# Reading a Binder Interface on a RelE Toxin, One Substitution at a Time

The target is the addiction module toxin RelE from Verrucomicrobiota, possibly a single domain of it: MKTLIIRTGARLTIRAIATGTDENGRDKCPTLGFLQEQAALREGEMDKLAALLTETANNGPPHDDKKFKDLPGTDKIYEFKTSGGIRLFCFWDEGSLIVCTHGYLKGAQKAPKNEIQRAERFKRDYFQAKKDGGLIHAEPKRPSLR

The starting binder is a 90-residue miniprotein: SAEELRELFEAFLRFLEERLGFTPEKLALLTRFYRHFFGSPESIAGLSDEQLENDFFDLMASLMSHKFDGFDSEFFDEDFFEDFYDFAAQ

In silico complex, binder last:
């Protein structure tokens, strides 16, 4: 299992799960696939989400349930939210890290059970890979003197 | 500054096009993400130029690794960035 950097800030880093590599060497990242889709279809909502992720990375998640919230009755799954219906599931890890699993576009008032179960499976698989030594956090290797 | 980051982004797109043969479609995808994550004062507020450059390349590498063939974490090594900076300085 691999994670890809989405945003780095003064307080924390936001990464997204890559579930595997396809036959062409591409990292299968549900979060980035969702963000690309929303960037093409809902530009205003993407601007709100990008600003929310930047704010979170720099200052921590907002104390506003309309923007960032735990999902009651779950294994500590959280979601980023925009007013126009973007939802991005995530969980915490040590080292000031938020790990995004996948996004969905809200069609009802609350998250569908299958989307929550999917996020919980991603979290289980993430921590299993971490325990097994099979978790890779991808990072570009820029010159250190920049 | 926002202007310096935009200049960096534009140089990076020229580099990808001229040295790696990126198509307009691939460049347009990178441009959309740049606009959303770095294209407004709110998205870059309070970040130093070094942080902005790091965040920019972190996001571009992640997106390219997801969307394009052959751009894993080992591709974005010191030689890659040295080649880019040499290109941008000409």
């Amino acid at each position: 299992m691999k994670t890809l950097i989405i945003r780095t800030g003064a307080r924390l880093t936001i990464r997204a799960i890559a579930t595997g590599t396809d036959e062409n060497g591409r990292d299968k990242c549900p979060t980035l696939g969702f963000l690309q889709e929303q960037a093409a279809l809902r530009e205003g909502e993407m601007d709100k989400l990008a600003a929310l992720l930047t704010e979170t990375a720099n200052n921590g998640p907002p104390h506003d349930d309309k923007k960032f919230k735990d999902l009651p009755g779950t294994d500590k799954i959280y979601e980023f939210k925009t007013s126009g219906g973007i939802r991005l599931f995530c969980f915490w890890d040590e080292g000031s890290l938020i790990v995004c699993t996948h996004g969905y576009l809200k069609g009802a008032q609350k998250a569908p059970k299958n989307e929550i179960q999917r996020a919980e499976r991603f979290k289980r698989d993430y921590f299993q890979a971490k325990k097994d030594g099979g978790l890779i956090h991808a990072e570009p290797k820029r010159p250190s003197l920049r | 500054s926002a202007e310096e980051l935009r200049e960096l982004f534009e140089a990076f797109l020229r580099f990808l096009e001229e040295r790696l043969g990126f198509t307009p479609e691939k460049l347009a995808l990178l441009t959309r993400f740049y606009r959303h994550f770095f294209g407004s004062p709110e998205s870059i507020a309070g970040l130093s130029d070094e942080q902005l450059e790091n965040d920019f390349f972190d996001l571009m590498a992640s997106l390219m690794s997801h969307k394009f063939d052959g751009f894993d974490s080992e591709f974005f090594d010191e030689d890659f960035f040295e080649d880019f900076y040499d290109f941008a300085a000409q």

All the structures and binding effects below are computed estimates, and only experiments could confirm them.

The site on the target combines three surfaces. The first is a helical face running from L32 to N58, with greasy spots at L35, M46, A50 and L53. The second is a pair of strands bearing I5, I6, R7 and T8, with R26 and D27 nearby. The third is a tail segment, A138 to P143, that includes the positively charged K141 and R142.

The starting binder meets the helical face with its helix 2, where L29, F33, H36 and F37 sit. Its helix 3 lies along the strands, with D55, D58, S62, S65, H66 and K67 facing the target. The loop and helix that follow, including F76, E78 and F81, cover the tail. Each step below changes the incumbent, meaning the best design so far, and asks what the change does.

## L47N/K67I

Problem: L47 sits in the loop after helix 2, and K67 near the end of helix 3. With L47N/K67I in place, how does the binder compare with the incumbent in its binding to the target?

Solution: It is predicted to bind comparably, so the incumbent stays. K67 gives up its side-chain H-bond to the target's Q36, but I67 still packs there and keeps its backbone H-bond to R26. Meanwhile N47 gains an H-bond to N58, where L47 had only a slight contact. A polar contact lost and another gained may roughly cancel, though the pair can't be separated.

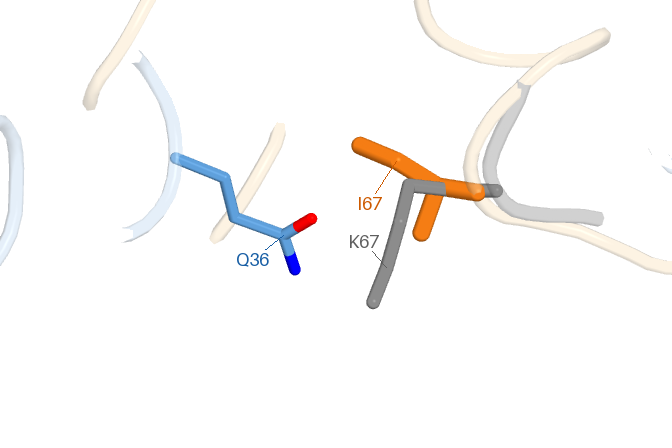
Close-up of K67I beside the target's Q36, with the old side chain in gray, the new one in orange and the target in blue. Throughout, dashed lines are the polar contacts of just the one model drawn; some don't hold up in repeat predictions, and the text doesn't count them.

## F38V/F57E

Problem: F38 ends helix 2 and F57 lies on helix 3. Does F38V/F57E sacrifice binding strength?

Solution: Yes, and the predicted loss is large; neither substitution is kept. In the incumbent, F38 packs on the target's R7 and F57 on R142. The variant yields no pose worth trusting, so its new contacts can't be read. Both changes remove a broad aromatic ring lying against an arginine, which may be the cause, but which one matters more is unknown.

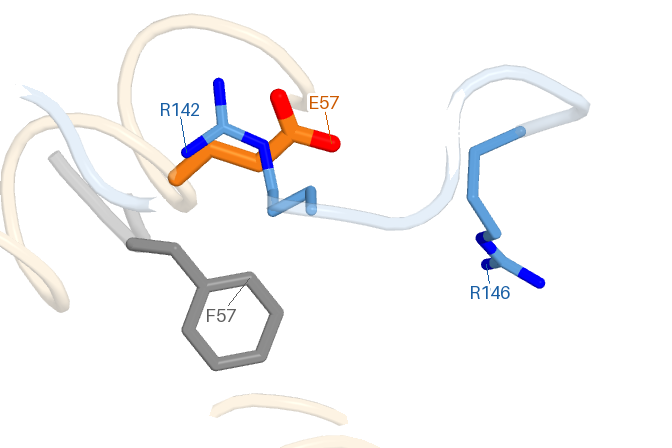
Close-up of F57E, laid onto the earlier design's pose, with the target's R142 and R146.

## Y85D

Problem: Y85 is on helix 4, near the binder's C-terminus. Classify the effect of Y85D on binding to the target: increased, decreased or unchanged?

Solution: Decreased, by prediction, so Y85 stays in the incumbent. Y85 packs on the target's R146, whereas D85 finds no steady partner. The likely reason is size: aspartate is too small to replace the ring's contact. A new salt bridge between the binder's R35 and the target's D47 doesn't make up the difference.

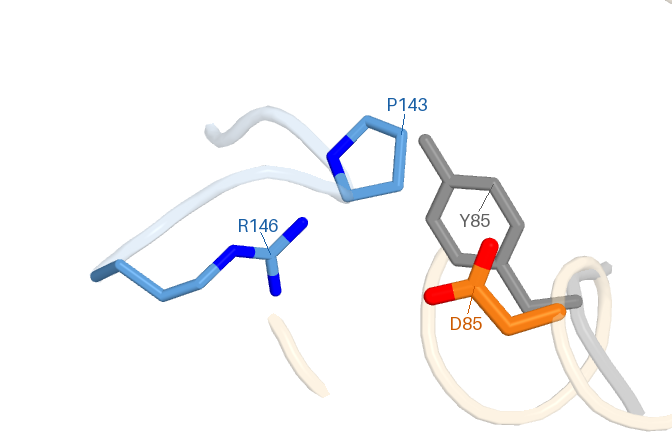
Close-up of Y85D with the target's P143 and R146.

## H66Y/Y85D

Problem: H66 is on helix 3, facing the target's C29 and L32. Suppose H66Y/Y85D were present. Would this binder become a poorer binder of the target?

Solution: No, a better one is predicted, and both substitutions carry forward. Since Y85D alone looks harmful, the gain points to H66Y. The H66 side chain makes H-bonds to the backbone of D27, C29 and G33. Y66 trades these for an H-bond to Q36 and packs on C29, L32 and G33. A larger aromatic ring plausibly covers this patch better. In the 43–47 loop, A45 and G46 also gain backbone H-bonds to N58, and L47 now packs on T54.

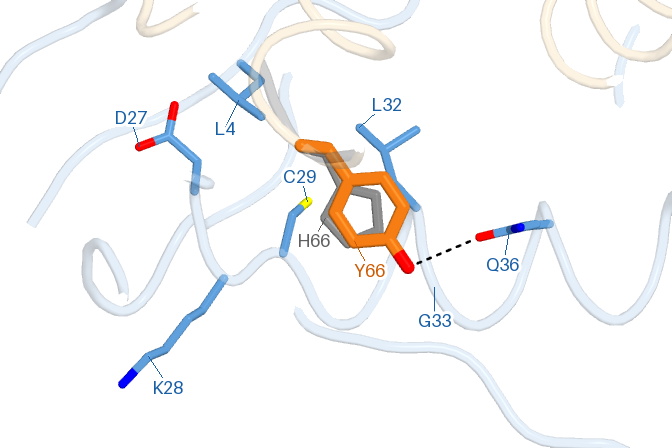
Close-up of H66Y with the target's L4, D27, K28, C29, L32, G33 and Q36.

## F37M/D55N

Problem: F37 sits on helix 2 against the target's greasy patch, and D55 on helix 3 beside R7 and T8. Is F37M/D55N an upgrade?

Solution: No, a marked downgrade is predicted, and the incumbent stands. F37 packs on the target's I6, A50 and L53; M37 packs on L35 and M46 instead, keeping only the backbone H-bond to R7. N55 still reaches R7 but loses D55's salt bridge and its H-bond to the T8 backbone. The whole pose shifts, so this pair alone can't say which substitution does the damage.

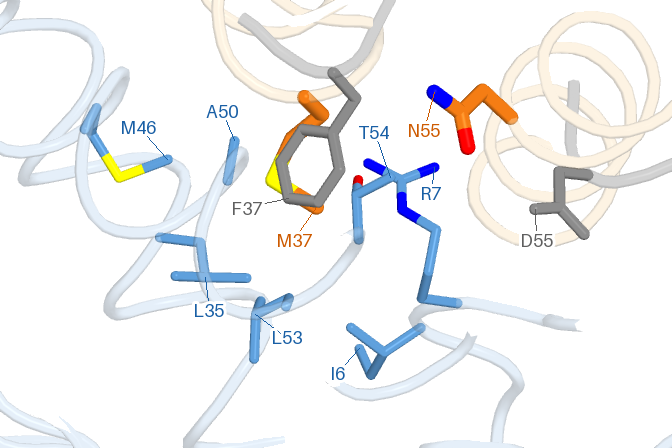
Close-up of F37M and D55N with the target's I6, R7, L35, M46, A50, L53 and T54.

## D58A

Problem: D58 is on helix 3, above the target's I5 and P140. Should we expect D58A to leave binding to the target intact, or change it?

Solution: Change it, for the worse, according to the prediction; D58 is retained. The residue's own contacts hardly explain this, since A58 packs on I5 and P140 just as D58 does. The visible losses are in the 43–47 loop, where backbone H-bonds to T54 and N58 disappear along with L47's packing on T54.

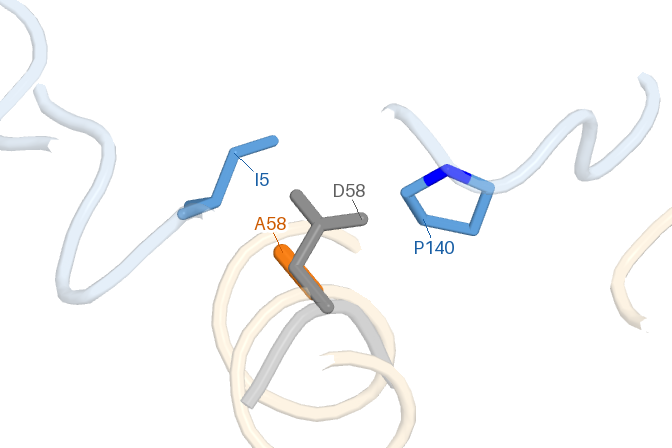
Close-up of D58A with the target's I5 and P140.

## L29E/N54E

Problem: L29 is on helix 2, against the target's Q36, and N54 opens helix 3 near R142. Following L29E/N54E, how does the binder compare with the incumbent?

Solution: It is expected to bind worse, and neither substitution is adopted. E29 has only a faint contact with Q36 where L29 packs on it. E54 stays as loosely placed near R142 as N54 was, despite its opposite charge. The loss of a greasy side chain at 29 may contribute, but the two effects aren't isolated.

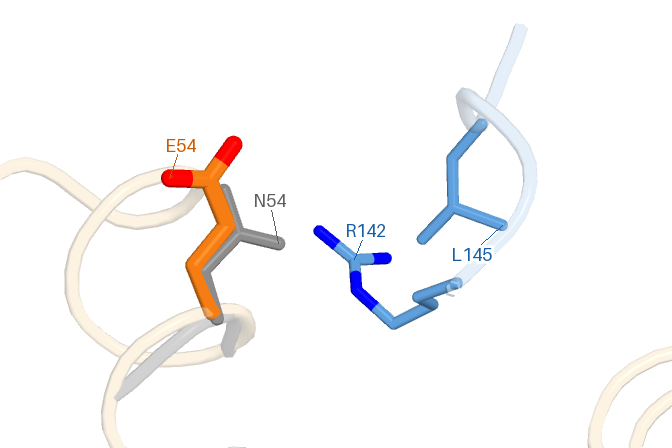
Close-up of N54E with the target's R142 and L145.

## I44V

Problem: I44 sits in the loop between helices 2 and 3, near the target's R7 and T54. Does I44V sacrifice binding strength?

Solution: Yes, some strength is predicted to be lost, so I44 stays. Its slight contacts with R7 and T54 vanish in V44, and so do the backbone H-bonds that S43, A45 and G46 make to T54 and N58. The two side chains differ by a single carbon, which suggests that the loop depends on a close fit here.

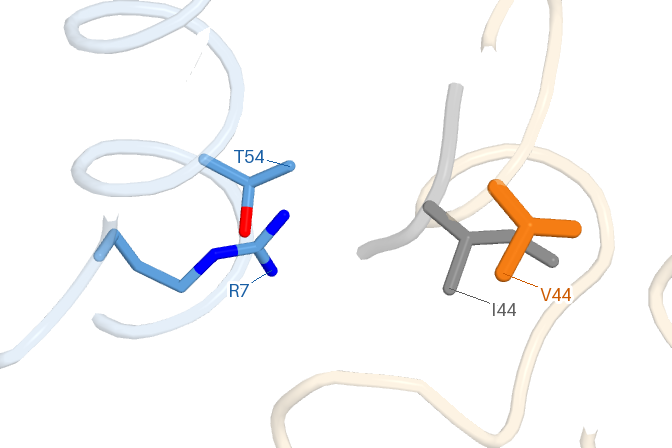
Close-up of I44V with the target's R7 and T54.

## F37M/D58A

Problem: This step joins a substitution on helix 2 to one on helix 3. Classify the effect of F37M/D58A on binding: increased, decreased or unchanged?

Solution: Decreased, and by a wide margin in the prediction; the incumbent is unchanged. M37 packs only on the target's A50, losing I6 and L53, while A58 keeps its packing on I5 and P140. D58A alone gives a milder predicted loss, so F37M probably adds to the harm. A flexible, narrower side chain may fill the greasy patch less well than a ring.

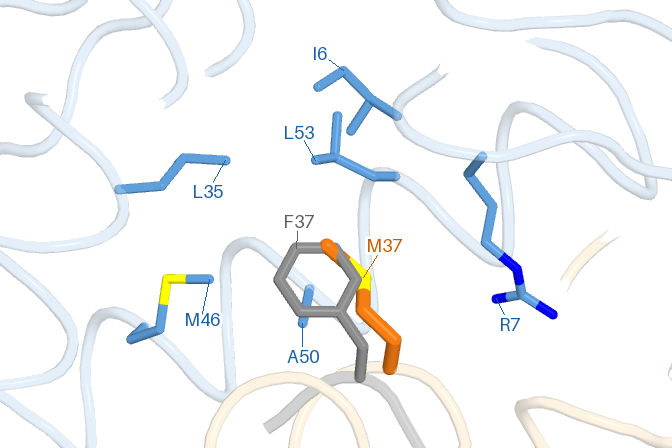
Close-up of F37M with the target's I6, R7, L35, M46, A50 and L53.

## H36N/E78F

Problem: H36 is on helix 2 and E78 at the start of helix 4. Suppose H36N/E78F were present. Would this binder become a poorer one?

Solution: Yes, a poorer one is predicted, and both original residues remain. H36 packs on the target's A39, E43 and M46 and H-bonds to D47; the smaller N36 keeps only M46. F78 packs on P143 but loses E78's contacts with K141, including a backbone-to-backbone H-bond. Lost reach at 36 is a plausible factor, though the share of each substitution is unknown.

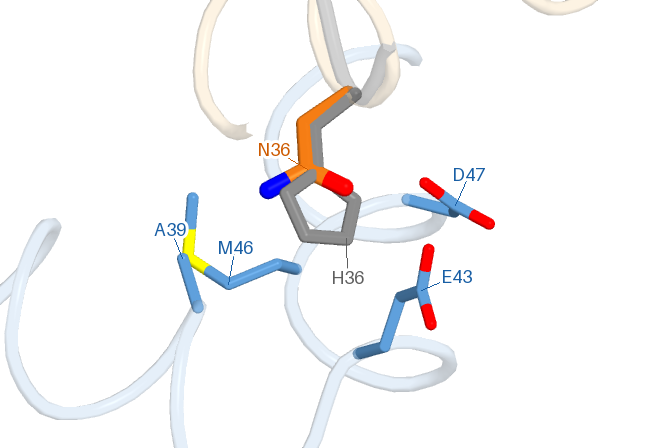
Close-up of H36N with the target's A39, E43, M46 and D47.

## F37M

Problem: Here the helix 2 substitution stands alone. Is F37M an upgrade?

Solution: No, it is predicted to be a severe downgrade, and F37 is kept. With nothing else changed, the loss belongs to this position. M37 retains the backbone H-bond to the target's R7 and packing on A50, but not the packing on I6 and L53. Nearby, the binder's Q51 also loses its contacts with T8. The inference is that this pocket favors a broad aromatic ring over a slim chain.

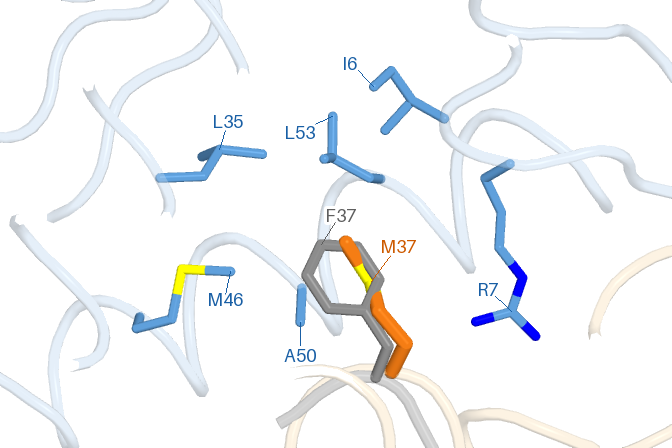
Close-up of F37M with the target's I6, R7, L35, M46, A50 and L53.

## L47M/D79S

Problem: L47 is in the loop near the target's T54, and D79 is on helix 4. Should we expect L47M/D79S to leave binding intact, or change it?

Solution: Leave it intact, as far as the prediction goes, and the incumbent is retained. M47 packs on T54 as L47 does, which fits two greasy side chains of similar size. Position 79 has no steady contact with the target before or after.

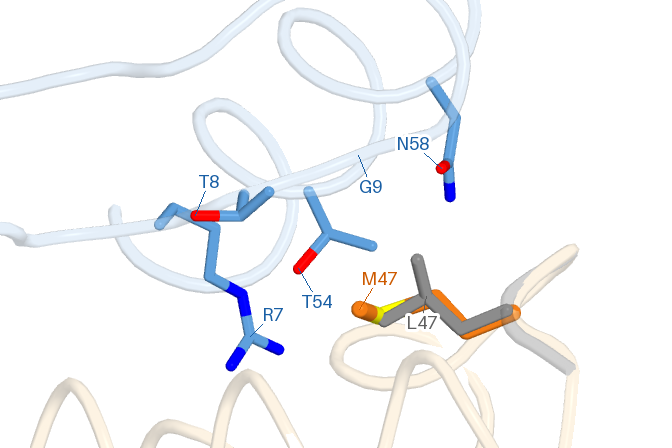
Close-up of L47M with the target's R7, T8, G9, T54 and N58.

## D55E/F81W

Problem: D55 faces the target's R7 and T8 from helix 3, and F81 covers the tail from helix 4. How does the binder with D55E/F81W compare with the incumbent?

Solution: It is predicted to bind far worse, so both substitutions are dropped. The contacts don't account for so large a loss. E55 keeps the salt bridge with R7 and the H-bond to the T8 backbone. W81 gains an H-bond to the K141 backbone, though it no longer packs on P140. Both new side chains are bigger, so crowding is possible, but the pair can't be untangled.

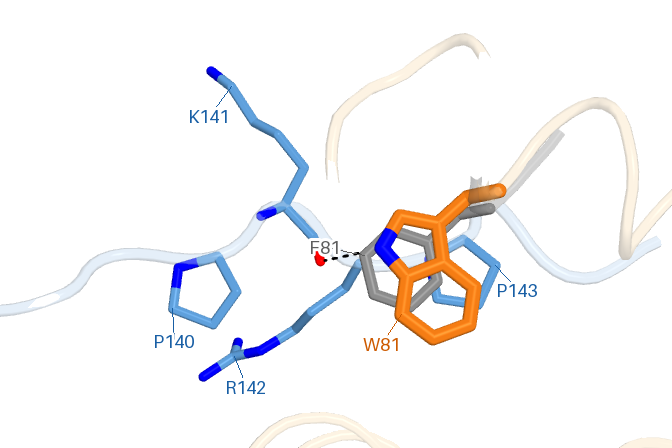
Close-up of F81W with the target's P140, K141, R142 and P143.

## A61R/S73R

Problem: A61 on helix 3 and S73 in the following loop both face the target's tail. Does A61R/S73R sacrifice binding strength?

Solution: Yes, a great deal of it, by prediction, and the incumbent keeps its small residues. R61 still packs on the target's P140, but R73 swaps S73's packing on A138 for a faint touch on I136. Adding two positive charges near a segment that carries K141 and R142 is a likely handicap, though the two arginines aren't tested apart.

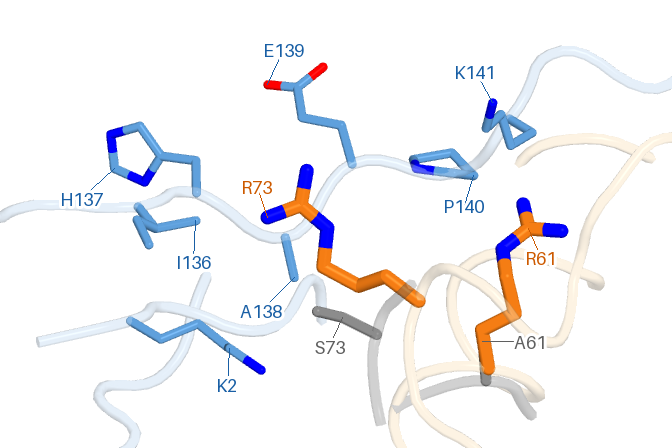
Close-up of S73R and A61R with the target's K2, I136, H137, A138, E139, P140 and K141.

## L47V/D69T

Problem: D69 follows helix 3 and sits by the target's N24 and R26; L47 is in the earlier loop. Classify the effect of L47V/D69T on binding: increased, decreased or unchanged?

Solution: Decreased, with a large predicted drop, and neither substitution is taken up. The variant gives no reliable pose, so new contacts can't be described. D69 forms a salt bridge with R26, which an uncharged threonine can't do. Suspicion falls there, because other substitutions at 47 seem tolerated in their pairings, but this isn't proven.

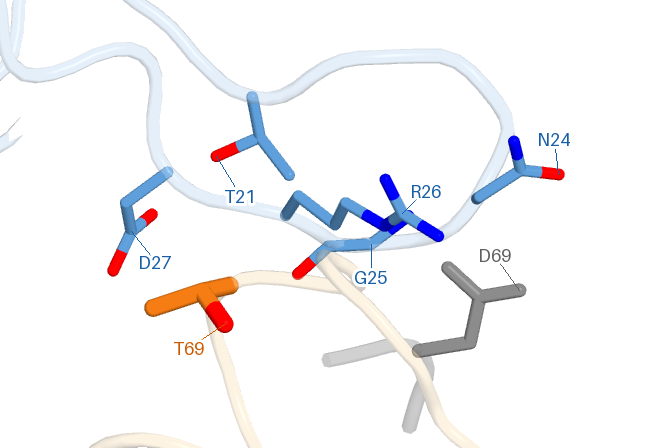
Close-up of D69T, laid onto the earlier design's pose, with the target's T21, N24, G25, R26 and D27.

## I44L

Problem: Leucine has the same number of carbons as isoleucine, but branches elsewhere. Suppose I44L were present. Would the binder be a poorer one?

Solution: Yes, much poorer in the prediction, and I44 remains. L44 loses the slight contacts with the target's R7 and T54, and the loop loses the backbone H-bonds from S43 to T54 and from A45 to N58. Since valine also looks worse here, the side chain's shape, and not only its size, seems to matter.

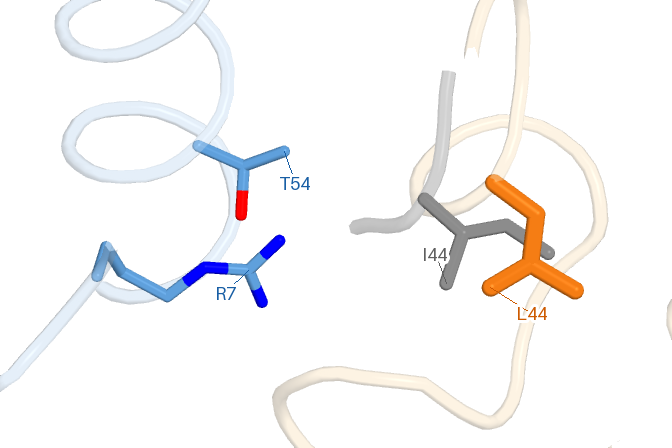
Close-up of I44L with the target's R7 and T54.

## D55N

Problem: D55 makes a salt bridge with the target's R7, and its side chain H-bonds to the T8 backbone. Is D55N, taken alone, an upgrade?

Solution: Yes, a predicted upgrade, and N55 joins Y66 and D85 in the new incumbent. N55 gives up the salt bridge but keeps the H-bond to the T8 backbone and the packing on T8. F37 now packs on R7 instead of I6. Perhaps a neutral side chain pays less than a charged one for leaving water, which would offset the lost charge pairing.

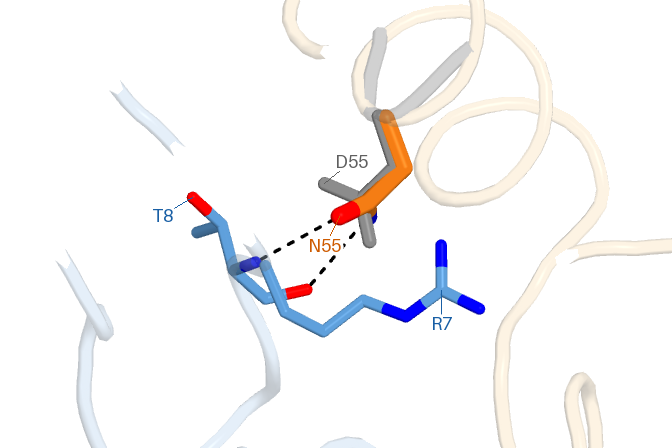
Close-up of D55N with the target's R7 and T8.

## L59V/E78R

Problem: L59 is on helix 3 near the target's I5 and I6, and E78 on helix 4 near K141. Should we expect L59V/E78R to leave binding intact, or change it?

Solution: Change it, much for the worse by prediction; both original residues stay. V59 keeps the same slight contacts as L59. R78 makes a backbone-to-backbone H-bond with K141 and packs on P143, yet it puts a positive charge where a negative one faced a basic segment. That may hurt, but the pair leaves the cause open. Away from both sites, F37 loses its packing on A50 and L53.

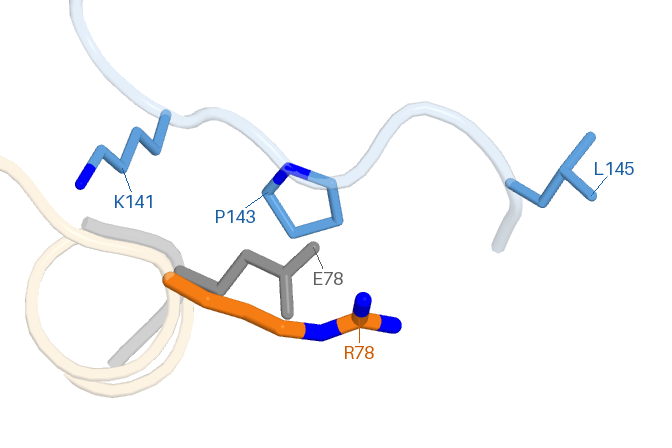
Close-up of E78R with the target's K141, P143 and L145.

## D58A on the N55 background

Problem: D58 now packs on the target's I5 and forms a salt bridge with R142. How does the binder with D58A compare with this incumbent?

Solution: It is predicted to bind about equally well, so D58 simply stays. A58 keeps the packing on I5 but loses the salt bridge, while the binder's D85 gains one with R142. The same substitution looked harmful before D55N, and the contacts don't clearly explain the difference.

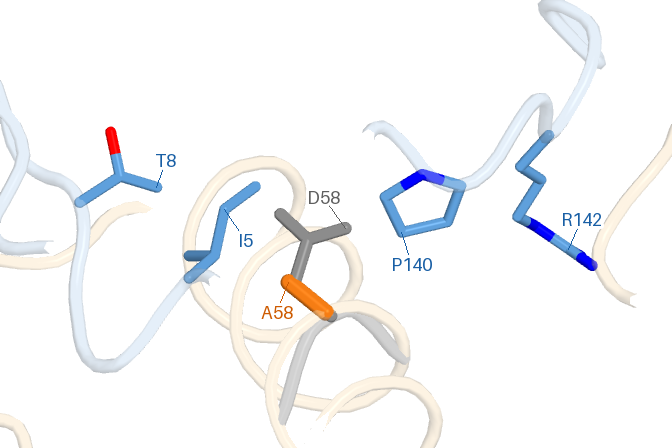
Close-up of D58A with the target's I5, T8, P140 and R142.

## The final design

The best design carries H66Y, Y85D and D55N, and it is predicted to bind far better than the start: SAEELRELFEAFLRFLEERLGFTPEKLALLTRFYRHFFGSPESIAGLSDEQLENNFFDLMASLMSYKFDGFDSEFFDEDFFEDFDDFAAQ

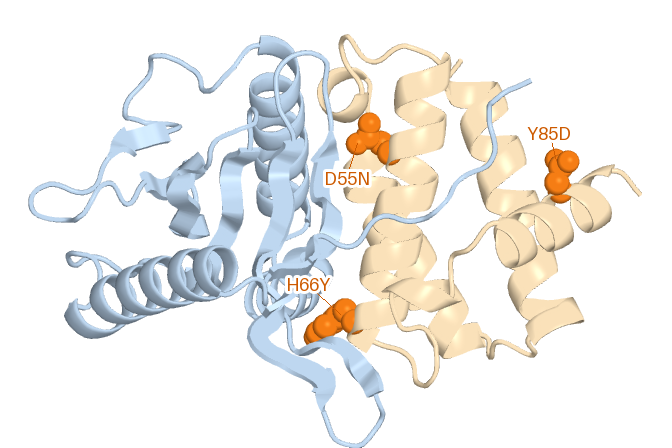
The whole final complex, with the target in pale blue, the binder in pale orange and the side chains that differ from the start as orange spheres.

## What this target wants from a binder

The predictions favor an aromatic ring at position 37, against the target's A50 and L53. Methionine there looks far worse alone and in both pairings. Position 44 wants isoleucine: valine and leucine both look worse. Position 47 is more forgiving, with methionine and asparagine holding level in pairs.

On helix 3, tyrosine at 66 suits the patch around L32, G33 and Q36. Asparagine at 55 is favored over aspartate beside R7 and T8, so a salt bridge isn't automatically worth keeping. At 58, aspartate is the safer choice, though alanine costs little once N55 is present.

Toward R26, an acid at 69 is probably useful. Along the tail, the modelled interface relies on F76 and F81 and on small residues at 61 and 73. Avoid adding arginines there, and be wary of replacing E78, although every test of these positions came in a pair. The same doubt covers H36, L29, F38 and F57, where keeping the original residue is the cautious choice. Y85D looks harmful alone, yet it sits within the best design, so whether tyrosine would now serve better at 85 remains open.